# Designing a minibinder for a DUF2378 family protein

The target is a DUF2378 family protein from an Acidobacteriota bacterium, possibly just one domain of it. The starting design is a 94-residue minibinder. All structures and outcomes here are computational predictions, plausible but not measured by experiment.

Target sequence: MPPTGLLSPVDWFASIEVCMANVKGSVLRSRVDFVEKKFGREQLDQVLGSFSKKDRYTLERGLLPAQWYPFALGERLEKAILQVLGEEGRSIFMELGRRSATYNLAGVHKVFVRAGDPHHLLSRAPAIYQLYYDTGSRTYEKTGENSCRLITSNSEAFSDGDCLTVMGWHERAVEMCAGRDVSIQHPRCRARGDAVCEYLISWNLESIEGDT

Starting design: DEDLDEKRDRFEEKADEVAALIIAYALDNGYSITSVKFRAFTPDDRFWAILRFRVNGKVFYVVLTGPDDFDDDDDDFDIYLFTDGGELVLIRLN

Predicted complex (target, then binder):
Amino acid sequence: MPPTGLLSPVDWFASIEVCMANVKGSVLRSRVDFVEKKFGREQLDQVLGSFSKKDRYTLERGLLPAQWYPFALGERLEKAILQVLGEEGRSIFMELGRRSATYNLAGVHKVFVRAGDPHHLLSRAPAIYQLYYDTGSRTYEKTGENSCRLITSNSEAFSDGDCLTVMGWHERAVEMCAGRDVSIQHPRCRARGDAVCEYLISWNLESIEGDT
Amino acid sequence: DEDLDEKRDRFEEKADEVAALIIAYALDNGYSITSVKFRAFTPDDRFWAILRFRVNGKVFYVVLTGPDDFDDDDDDFDIYLFTDGGELVLIRLN
Repeated sequence: MPPTGLLSPVDWFASIEVCMANVKGSVLRSRVDFVEKKFGREQLDQVLGSFSKKDRYTLERGLLPAQWYPFALGERLEKAILQVLGEEGRSIFMELGRRSATYNLAGVHKVFVRAGDPHHLLSRAPAIYQLYYDTGSRTYEKTGENSCRLITSNSEAFSDGDCLTVMGWHERAVEMCAGRDVSIQHPRCRARGDAVCEYLISWNLESIEGDT
Repeated sequence: DEDLDEKRDRFEEKADEVAALIIAYALDNGYSITSVKFRAFTPDDRFWAILRFRVNGKVFYVVLTGPDDFDDDDDDFDIYLFTDGGELVLIRLN
């Protein structure tokens, strides 16, 4: 039976769809939690000190992992982290990306992992992107046997910290598919004023069969 | 005593897993996916998740709902499949 209060799925999406860019709460929640864990409560208080009472409450106690929040809130959180913690704060976005990939690809997204075949996972990155962002799109292009290009376009959900998180996520994802010496370059970035975010990813593979 | 936030997190993780399985199935079978949307909410004291897919140009909705009562201790949920016209096509129980 359809849910009470839902006339149809079409009506639900028509009533929910908004032009503003949004991001899943799990993204914001992981950032807040990691700042507290790595740097302590006093530093988190300083990071949150510029937020309104409502926004601070949302970030500390009200984040629901699968709900959607304005990306602008996440961008303000990122800026606050960098302002309070400086370059050490910047490094946490790469680490957050790597931890997120480890958690997701060992759990809910493990179906995308194929050992020895990073391209299998990376070609699914466009669909995975849409589970976390409600604006823009990501494309995948195989550029070599052990390399690819990802492009994120038409998104209002961009920031320097988000780009670093994306880099960390894909670095770890390729490692989980048995890639080694992973290189990720970010030659074009919306946060730097370019038209798109472009990621160039390359890796090496060890032979899994008969190579000893 | 499991609280409501923990139950919500587990339901939403299940919904994410279902989304990943559908994406993987479609792509493994050569279908084209051009859009995926996911929303979760809690009307009427139940957990709900709605997935919208555009696969080979056609829109489908997959709706997951948790137990009728938040106090239920198991992870049972219902899955509904709808066409883009909103007609129910399939009910699966897990």

The binder lays its first helix across the target, from Leu64 past Val108 and Phe112 to Arg124. Its first strand makes backbone hydrogen bonds to target Gln67, Trp68 and Gln130, while the rest of its sheet covers the target's N-terminal region, including Trp12 and Phe13.

Each mutant is compared with the parent sequence, the best design so far. Mutations are always in the binder.

## 1. p.Arg8Gln and p.Ala20Ser

In the binder's first helix, Arg8 rests on target Leu64, and Ala20 on target His109 and Phe112. The mutant is expected to enhance affinity and becomes the parent sequence.

Gln8 only grazes Leu64. Ser20 keeps the Phe112 contact and hydrogen-bonds to target His109 and the Val108 backbone. These bonds probably help, although neither mutation is tested alone.

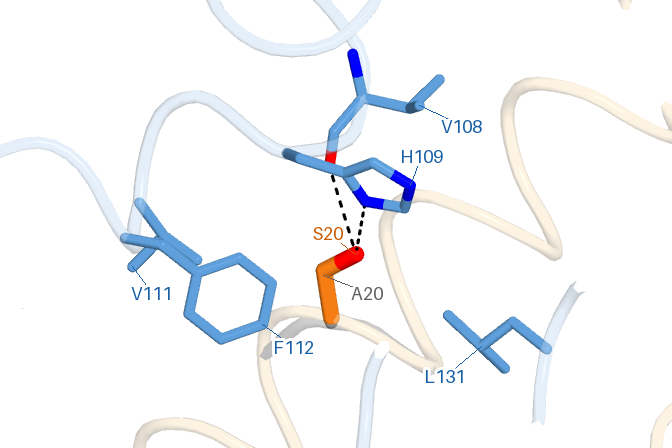
p.Ala20Ser beside target Val108, His109 and Phe112, with the old side chain gray, the new one orange and target residues blue. The close-ups each come from a single predicted structure, whose polar contacts are dashed; some don't hold up in repeat predictions, and the text doesn't count them.

## 2. p.Gln8Val and p.Arg39Phe

Gln8 brushes target Leu64, while Arg39, in the first strand, lies against target Phe13, Ile16 and Trp68. Affinity is expected to fall, so the parent sequence stays.

Val8 is equally peripheral, Phe39 retains only Trp68, and binder Val36 loses its backbone bond to target Gln130. A rigid ring may fit here less well than a flexible polar chain.

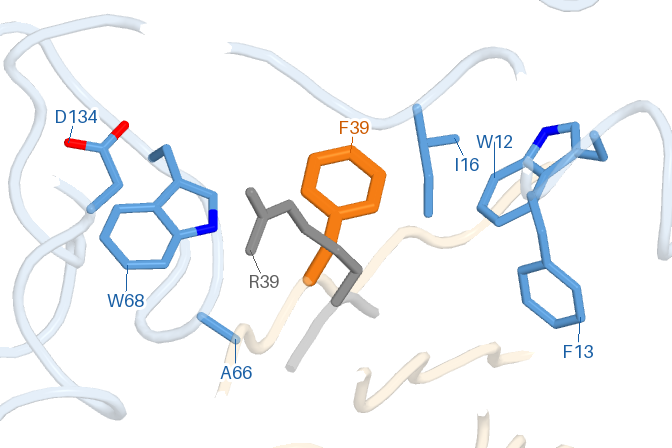
p.Arg39Phe near target Phe13, Ile16 and Trp68.

## 3. p.Ser20Thr

Ser20 hydrogen-bonds to target His109 and the Val108 backbone. Threonine is expected to reduce affinity sharply and is rejected.

Thr20 keeps the His109 bond but merely presses against Val108. Its extra methyl group probably crowds the site and turns the hydroxyl away from the backbone.

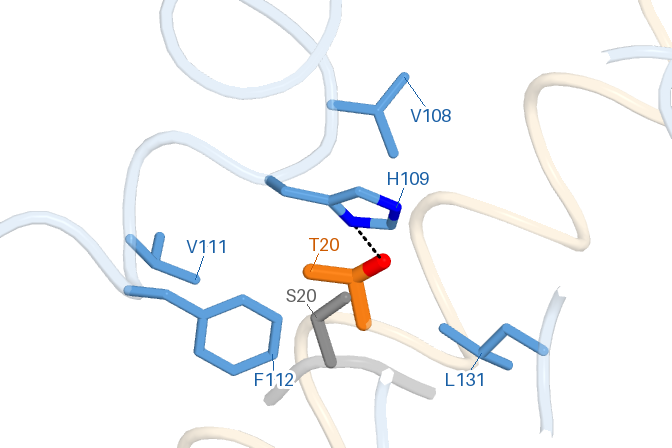
p.Ser20Thr among target Val108, His109 and Phe112.

## 4. p.Leu21Val and p.Tyr80Glu

Helical Leu21 covers target Val111. Tyr80, in the fourth strand, touches target Met1 and Pro2 and bonds to the Met1 backbone. The pair is expected to reduce affinity and is dropped.

Val21 hardly reaches Val111, and Glu80 keeps the hydrogen bond without the ring's packing. Lost nonpolar contact at either site could be responsible.

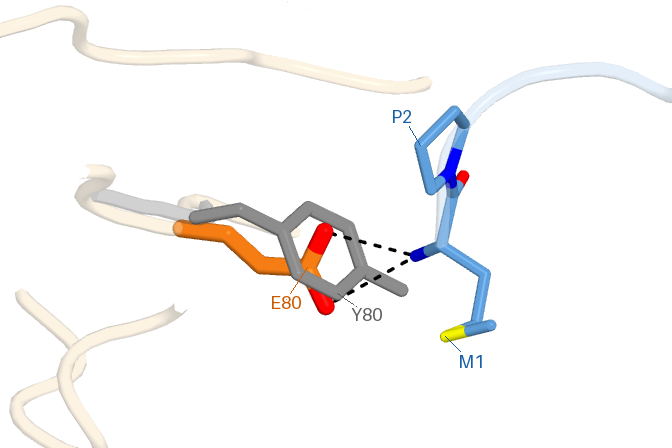
p.Tyr80Glu beside target Met1 and Pro2.

## 5. p.Asp9Asn and p.Leu51Glu

Helical Asp9 forms a salt bridge with target Arg29 and touches Pro65. Leu51, in the second strand, has no lasting target contact. A large loss of affinity is expected, and both mutations are discarded.

The model cannot place this mutant reliably, so its contacts are unknown. Asparagine removes the salt bridge's negative charge, and Glu51 may bury a charge in the binder's core.

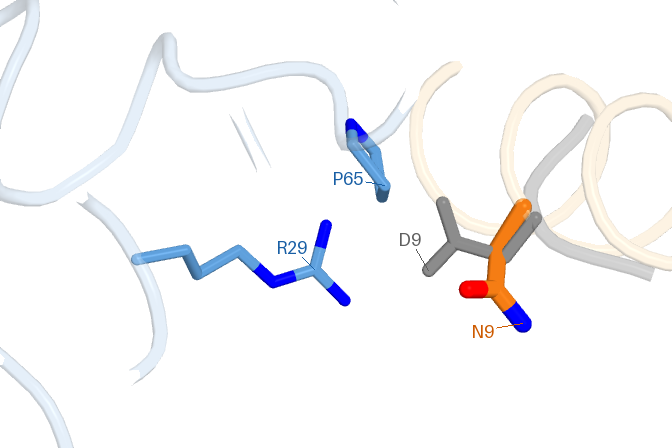
p.Asp9Asn near target Arg29 and Pro65, with the mutant overlaid on the parent's pose.

## 6. p.Ile23Val and p.Val36Asn

Helical Ile23 meets target Phe112, Ala127 and Leu131. Val36, in the first strand, also touches Leu131 and makes a backbone bond to target Gln130. Together the mutations are expected to reduce affinity greatly, leaving the parent sequence in place.

Val23 reaches only Phe112, and Asn36 has no stable contact. This hydrophobic patch seems to need nonpolar side chains that fill it.

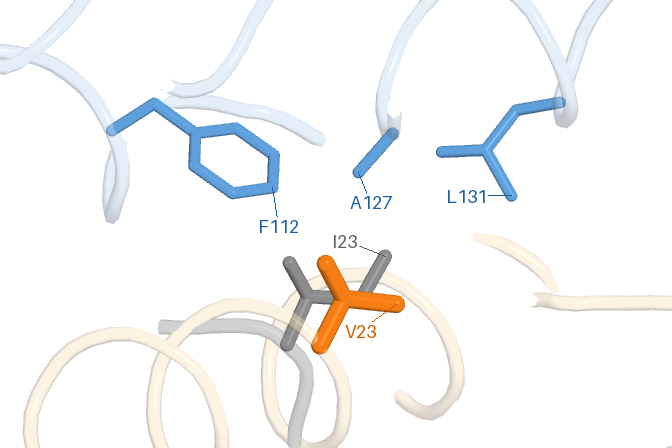
p.Ile23Val facing target Phe112, Ala127 and Leu131.

## 7. p.Arg39Asn and p.Tyr80Trp

Arg39 contacts target Phe13, Ile16 and Trp68, and Tyr80 covers target Met1 and Pro2. Expected affinity is essentially unchanged, and neither mutation is kept.

Asn39 gives up Trp68 but bonds to the target's Trp12 backbone. Trp80 preserves the packing without the Met1 hydrogen bond. Gains and losses may cancel.

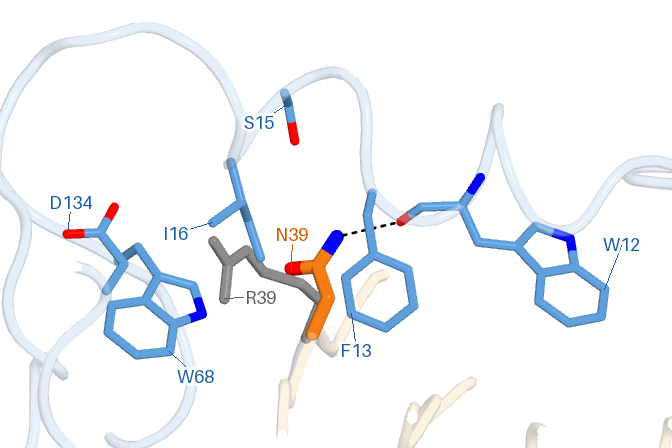
p.Arg39Asn near target Trp12, Phe13 and Ile16.

## 8. p.Glu13Asp and p.Ser20Gly

Helical Glu13 bonds to target Tyr103 and touches Val108, while Ser20 bonds to target Val108 and His109. This mutant is expected to reduce affinity and is set aside.

Asp13 keeps its contacts, but Gly20 loses both hydrogen bonds and only skims target Val111 and Phe112. Glycine, which also destabilizes helices, is the likelier cause.

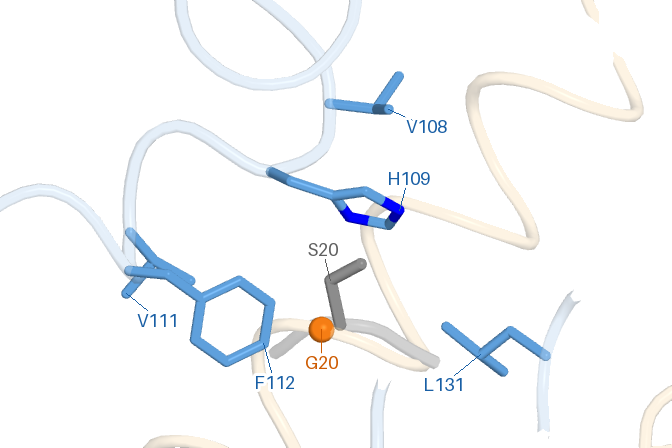
p.Ser20Gly opposite target Val108, His109 and Phe112.

## 9. p.Gln8Met and p.Val36Leu

Gln8 lightly touches target Leu64, and Val36 sits at target Gln130 and Leu131. Affinity is expected to drop steeply, so the parent sequence stands.

Met8 makes no consistent contact. Leu36 keeps the backbone bond and packs against both target residues, while binder Glu13 and Phe38 lose packing on target Val108 and Lys24, respectively. Leucine's shape may shift the binder, but the contacts do not fully explain so large an effect.

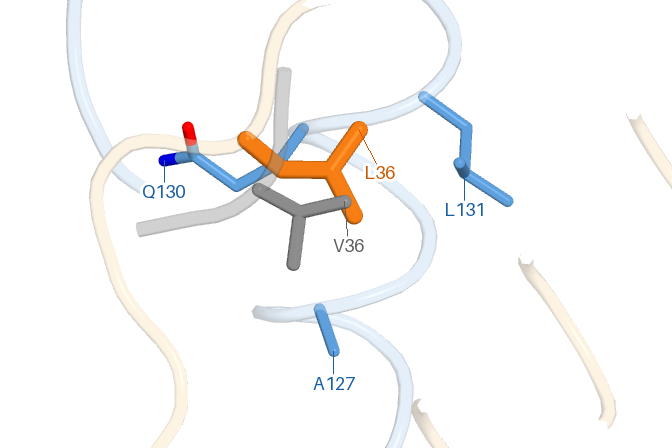
p.Val36Leu beside target Gln130 and Leu131.

## 10. p.Trp48Arg and p.Asp84Leu

Trp48, in the second strand, lies on target Pro2, Pro3 and Leu6. Loop residue Asp84 grazes target Val10. Little change in affinity is expected, and the mutant is not adopted.

Arg48 touches target Pro3, Leu6 and Trp12, while Leu84 makes no lasting contact. Arginine's long chain may stand in for the ring.

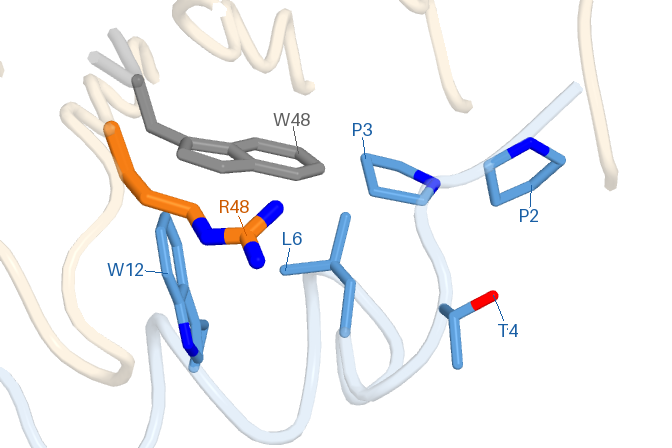
p.Trp48Arg near target Pro3, Leu6 and Trp12.

## 11. p.Ser20Ala and p.Arg39Ile

Ser20 bonds to target Val108 and His109, and Arg39 spans target Phe13, Ile16 and Trp68. The combination is expected to reduce affinity substantially and is rejected.

Ala20 cannot make serine's hydrogen bonds, and Ile39 touches only Phe13. Both losses probably contribute.

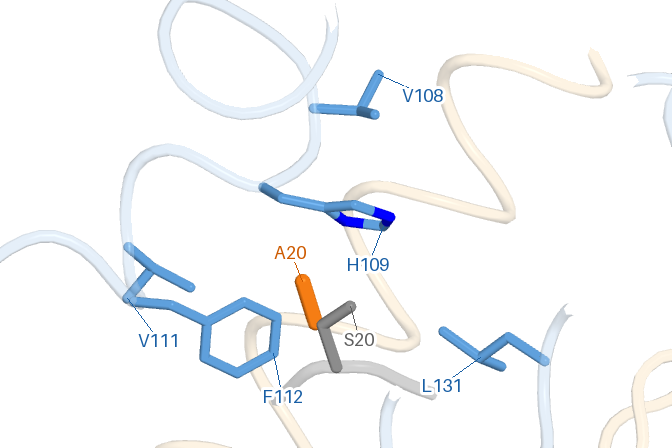
p.Ser20Ala beside target Val108, His109 and Phe112.

## 12. p.Ser35Gly and p.Leu51Ala

Ser35, in the first strand, brushes target Gln130, while Leu51 has no regular target partner. Lower affinity is expected, so neither mutation carries forward.

Contacts at both positions are unchanged, but binder Glu12 loses its bond to the target's Ala66 backbone, and Glu13 leaves target Val108. A looser binder fold could explain this indirect effect.

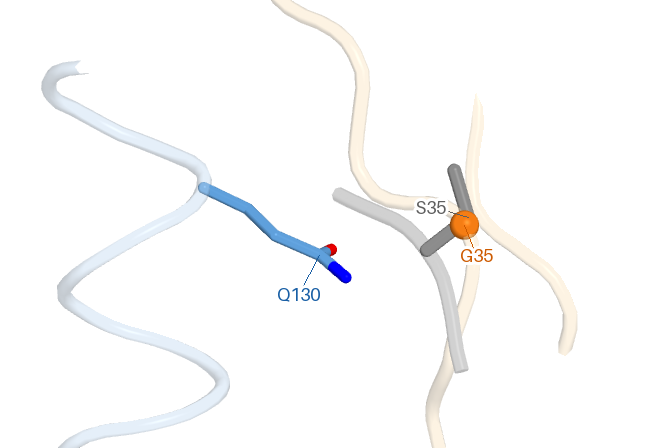
p.Ser35Gly near target Gln130.

## 13. p.Asp16Phe

Helical Asp16 forms a salt bridge with target Lys24 and touches Val108. Phenylalanine is expected to enhance affinity greatly, and this mutant becomes the parent sequence.

The ring nestles among target Lys24, Pro65, Ala66, Val108, Leu131 and Tyr132. Filling this largely nonpolar pocket apparently outweighs the salt bridge, perhaps because burying aspartate carries the cost of stripping away its water.

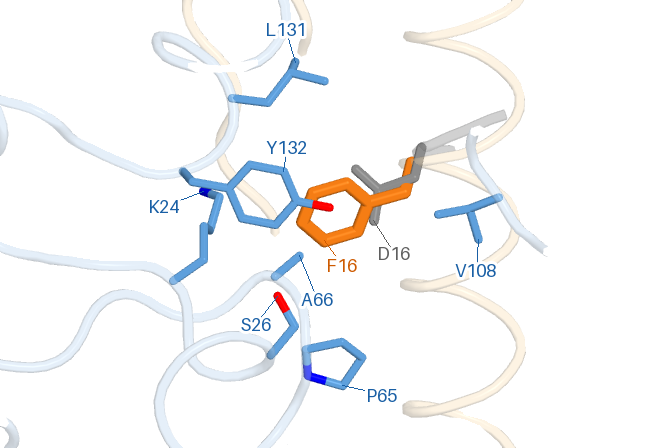
p.Asp16Phe among target Lys24, Pro65, Ala66, Val108, Leu131 and Tyr132.

## 14. p.Glu12Asp and p.Phe38Ala

Helical Glu12 bonds to target Gln67 and the Ala66 backbone. Phe38, in the first strand, rests on target Lys24, Ala66 and Leu131. The mutant is expected to reduce affinity severely and is discarded.

The shorter Asp12 loses both hydrogen bonds. Ala38 keeps its backbone bonds to target Lys24 and Trp68 but loses its packing, and binder Phe16 loses contact with target Pro65 and Leu131. The two phenylalanines may support each other.

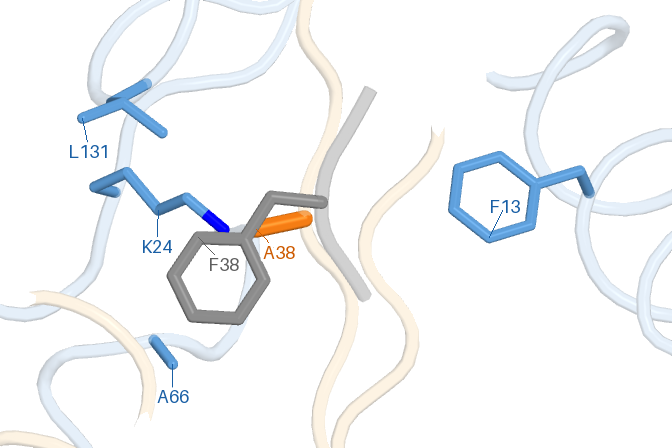
p.Phe38Ala near target Lys24, Ala66 and Leu131.

## 15. p.Val36Ile and p.Asp78Glu

Val36 touches target Leu131 and bonds to Gln130 through its backbone. Asp78, in the fourth strand, has no persistent target contact. Enhanced affinity is expected, and both mutations enter the parent sequence.

Ile36 keeps the backbone bond and trades Leu131 for packing on target Ala127 and Gln130. Glu78 scarcely reaches target Met1, making Ile36 the likelier contributor. Unlike leucine, isoleucine adds bulk while keeping valine's strand-friendly β-branching.

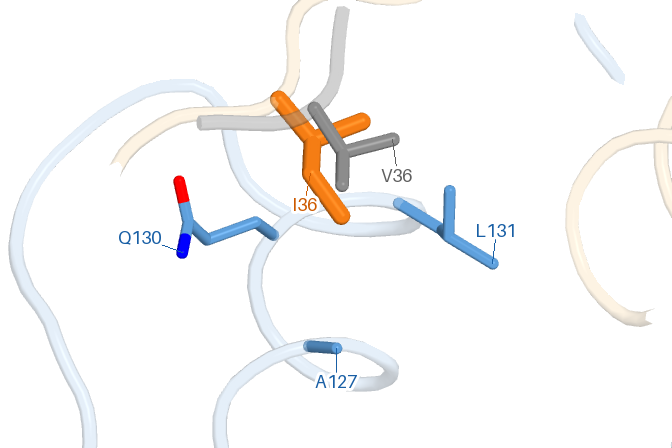
p.Val36Ile beside target Ala127, Gln130 and Leu131.

## 16. p.Asp5Phe and p.Asp9Glu

Early in the helix, Asp5 grazes target Leu64, and Asp9 pairs with target Arg29. Expected affinity stays about level, so the parent sequence is retained.

Phe5 spreads over target Arg61 through Leu64. Glu9 preserves the salt bridge, while binder Glu13 trades its own bridge to Arg29 for a hydrogen bond to target Tyr103. Either acid seems acceptable at position 9.

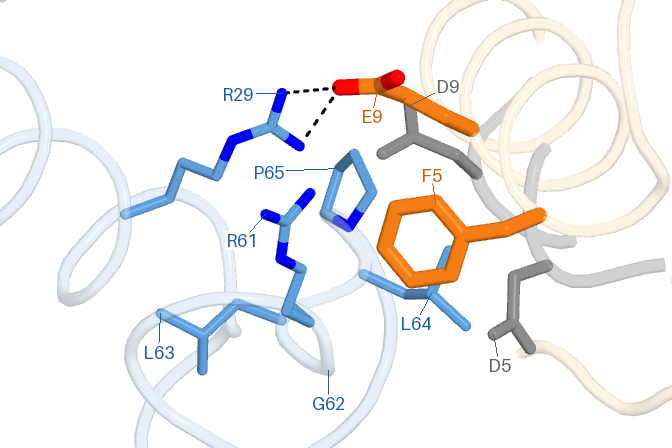
p.Asp5Phe and p.Asp9Glu near target Arg29, Arg61, Leu64 and Pro65.

## 17. p.Asp5Phe and p.Trp48Val

Asp5 skims target Leu64, and Trp48 covers target Pro3 and Leu6. The pair is expected to leave affinity much as it is and is not kept.

Phe5 again covers target Arg61 through Leu64, while Val48 loses contact. These effects may offset each other, or both sites may matter little.

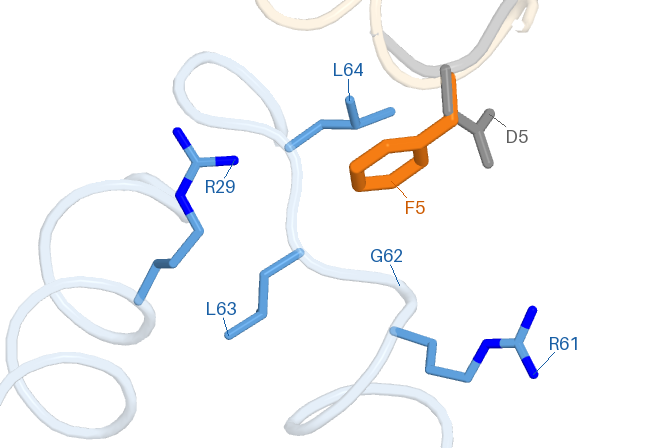
p.Asp5Phe along target Arg61, Gly62, Leu63 and Leu64.

## What this target wants

The best design is mutant 15, which carries p.Arg8Gln, p.Asp16Phe, p.Ala20Ser, p.Val36Ile and p.Asp78Glu. Its pose is modelled with confidence, and it is expected to bind far more tightly than the starting design.

Final design: DEDLDEKQDRFEEKAFEVASLIIAYALDNGYSITSIKFRAFTPDDRFWAILRFRVNGKVFYVVLTGPDDFDDDDDDFEIYLFTDGGELVLIRLN

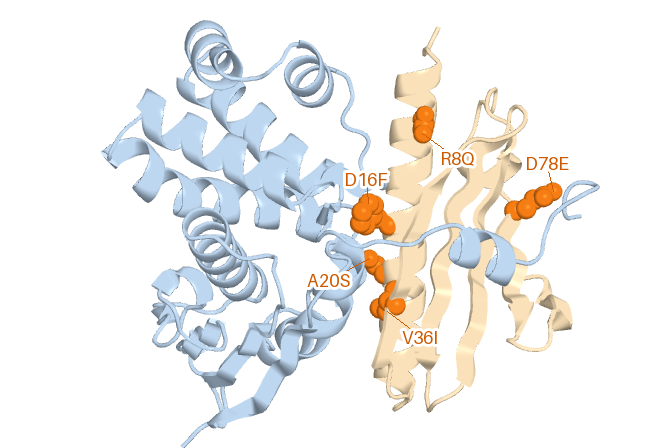
The final complex, with the target pale blue, the binder pale orange and side chains that differ from the start shown as orange spheres.

The predictions most clearly favor phenylalanine at binder position 16, filling the pocket by target Val108, Leu131 and Tyr132, and serine at 20, bonding to target Val108 and His109. Evidence from paired mutations also favors hydrophobic Ile23 and Phe38, β-branched Ile36 near target Ala127, a Glu12 long enough to reach target Ala66 and Gln67, and an acid at 9 facing target Arg29. Position 39 appears to suit polar side chains, while 5 and 48 seem tolerant.

The predictions disfavor enlarging Ser20 or removing its hydroxyl, shrinking the hydrophobic contacts, placing leucine or asparagine at 36, and disturbing Leu51, which probably supports the binder's fold.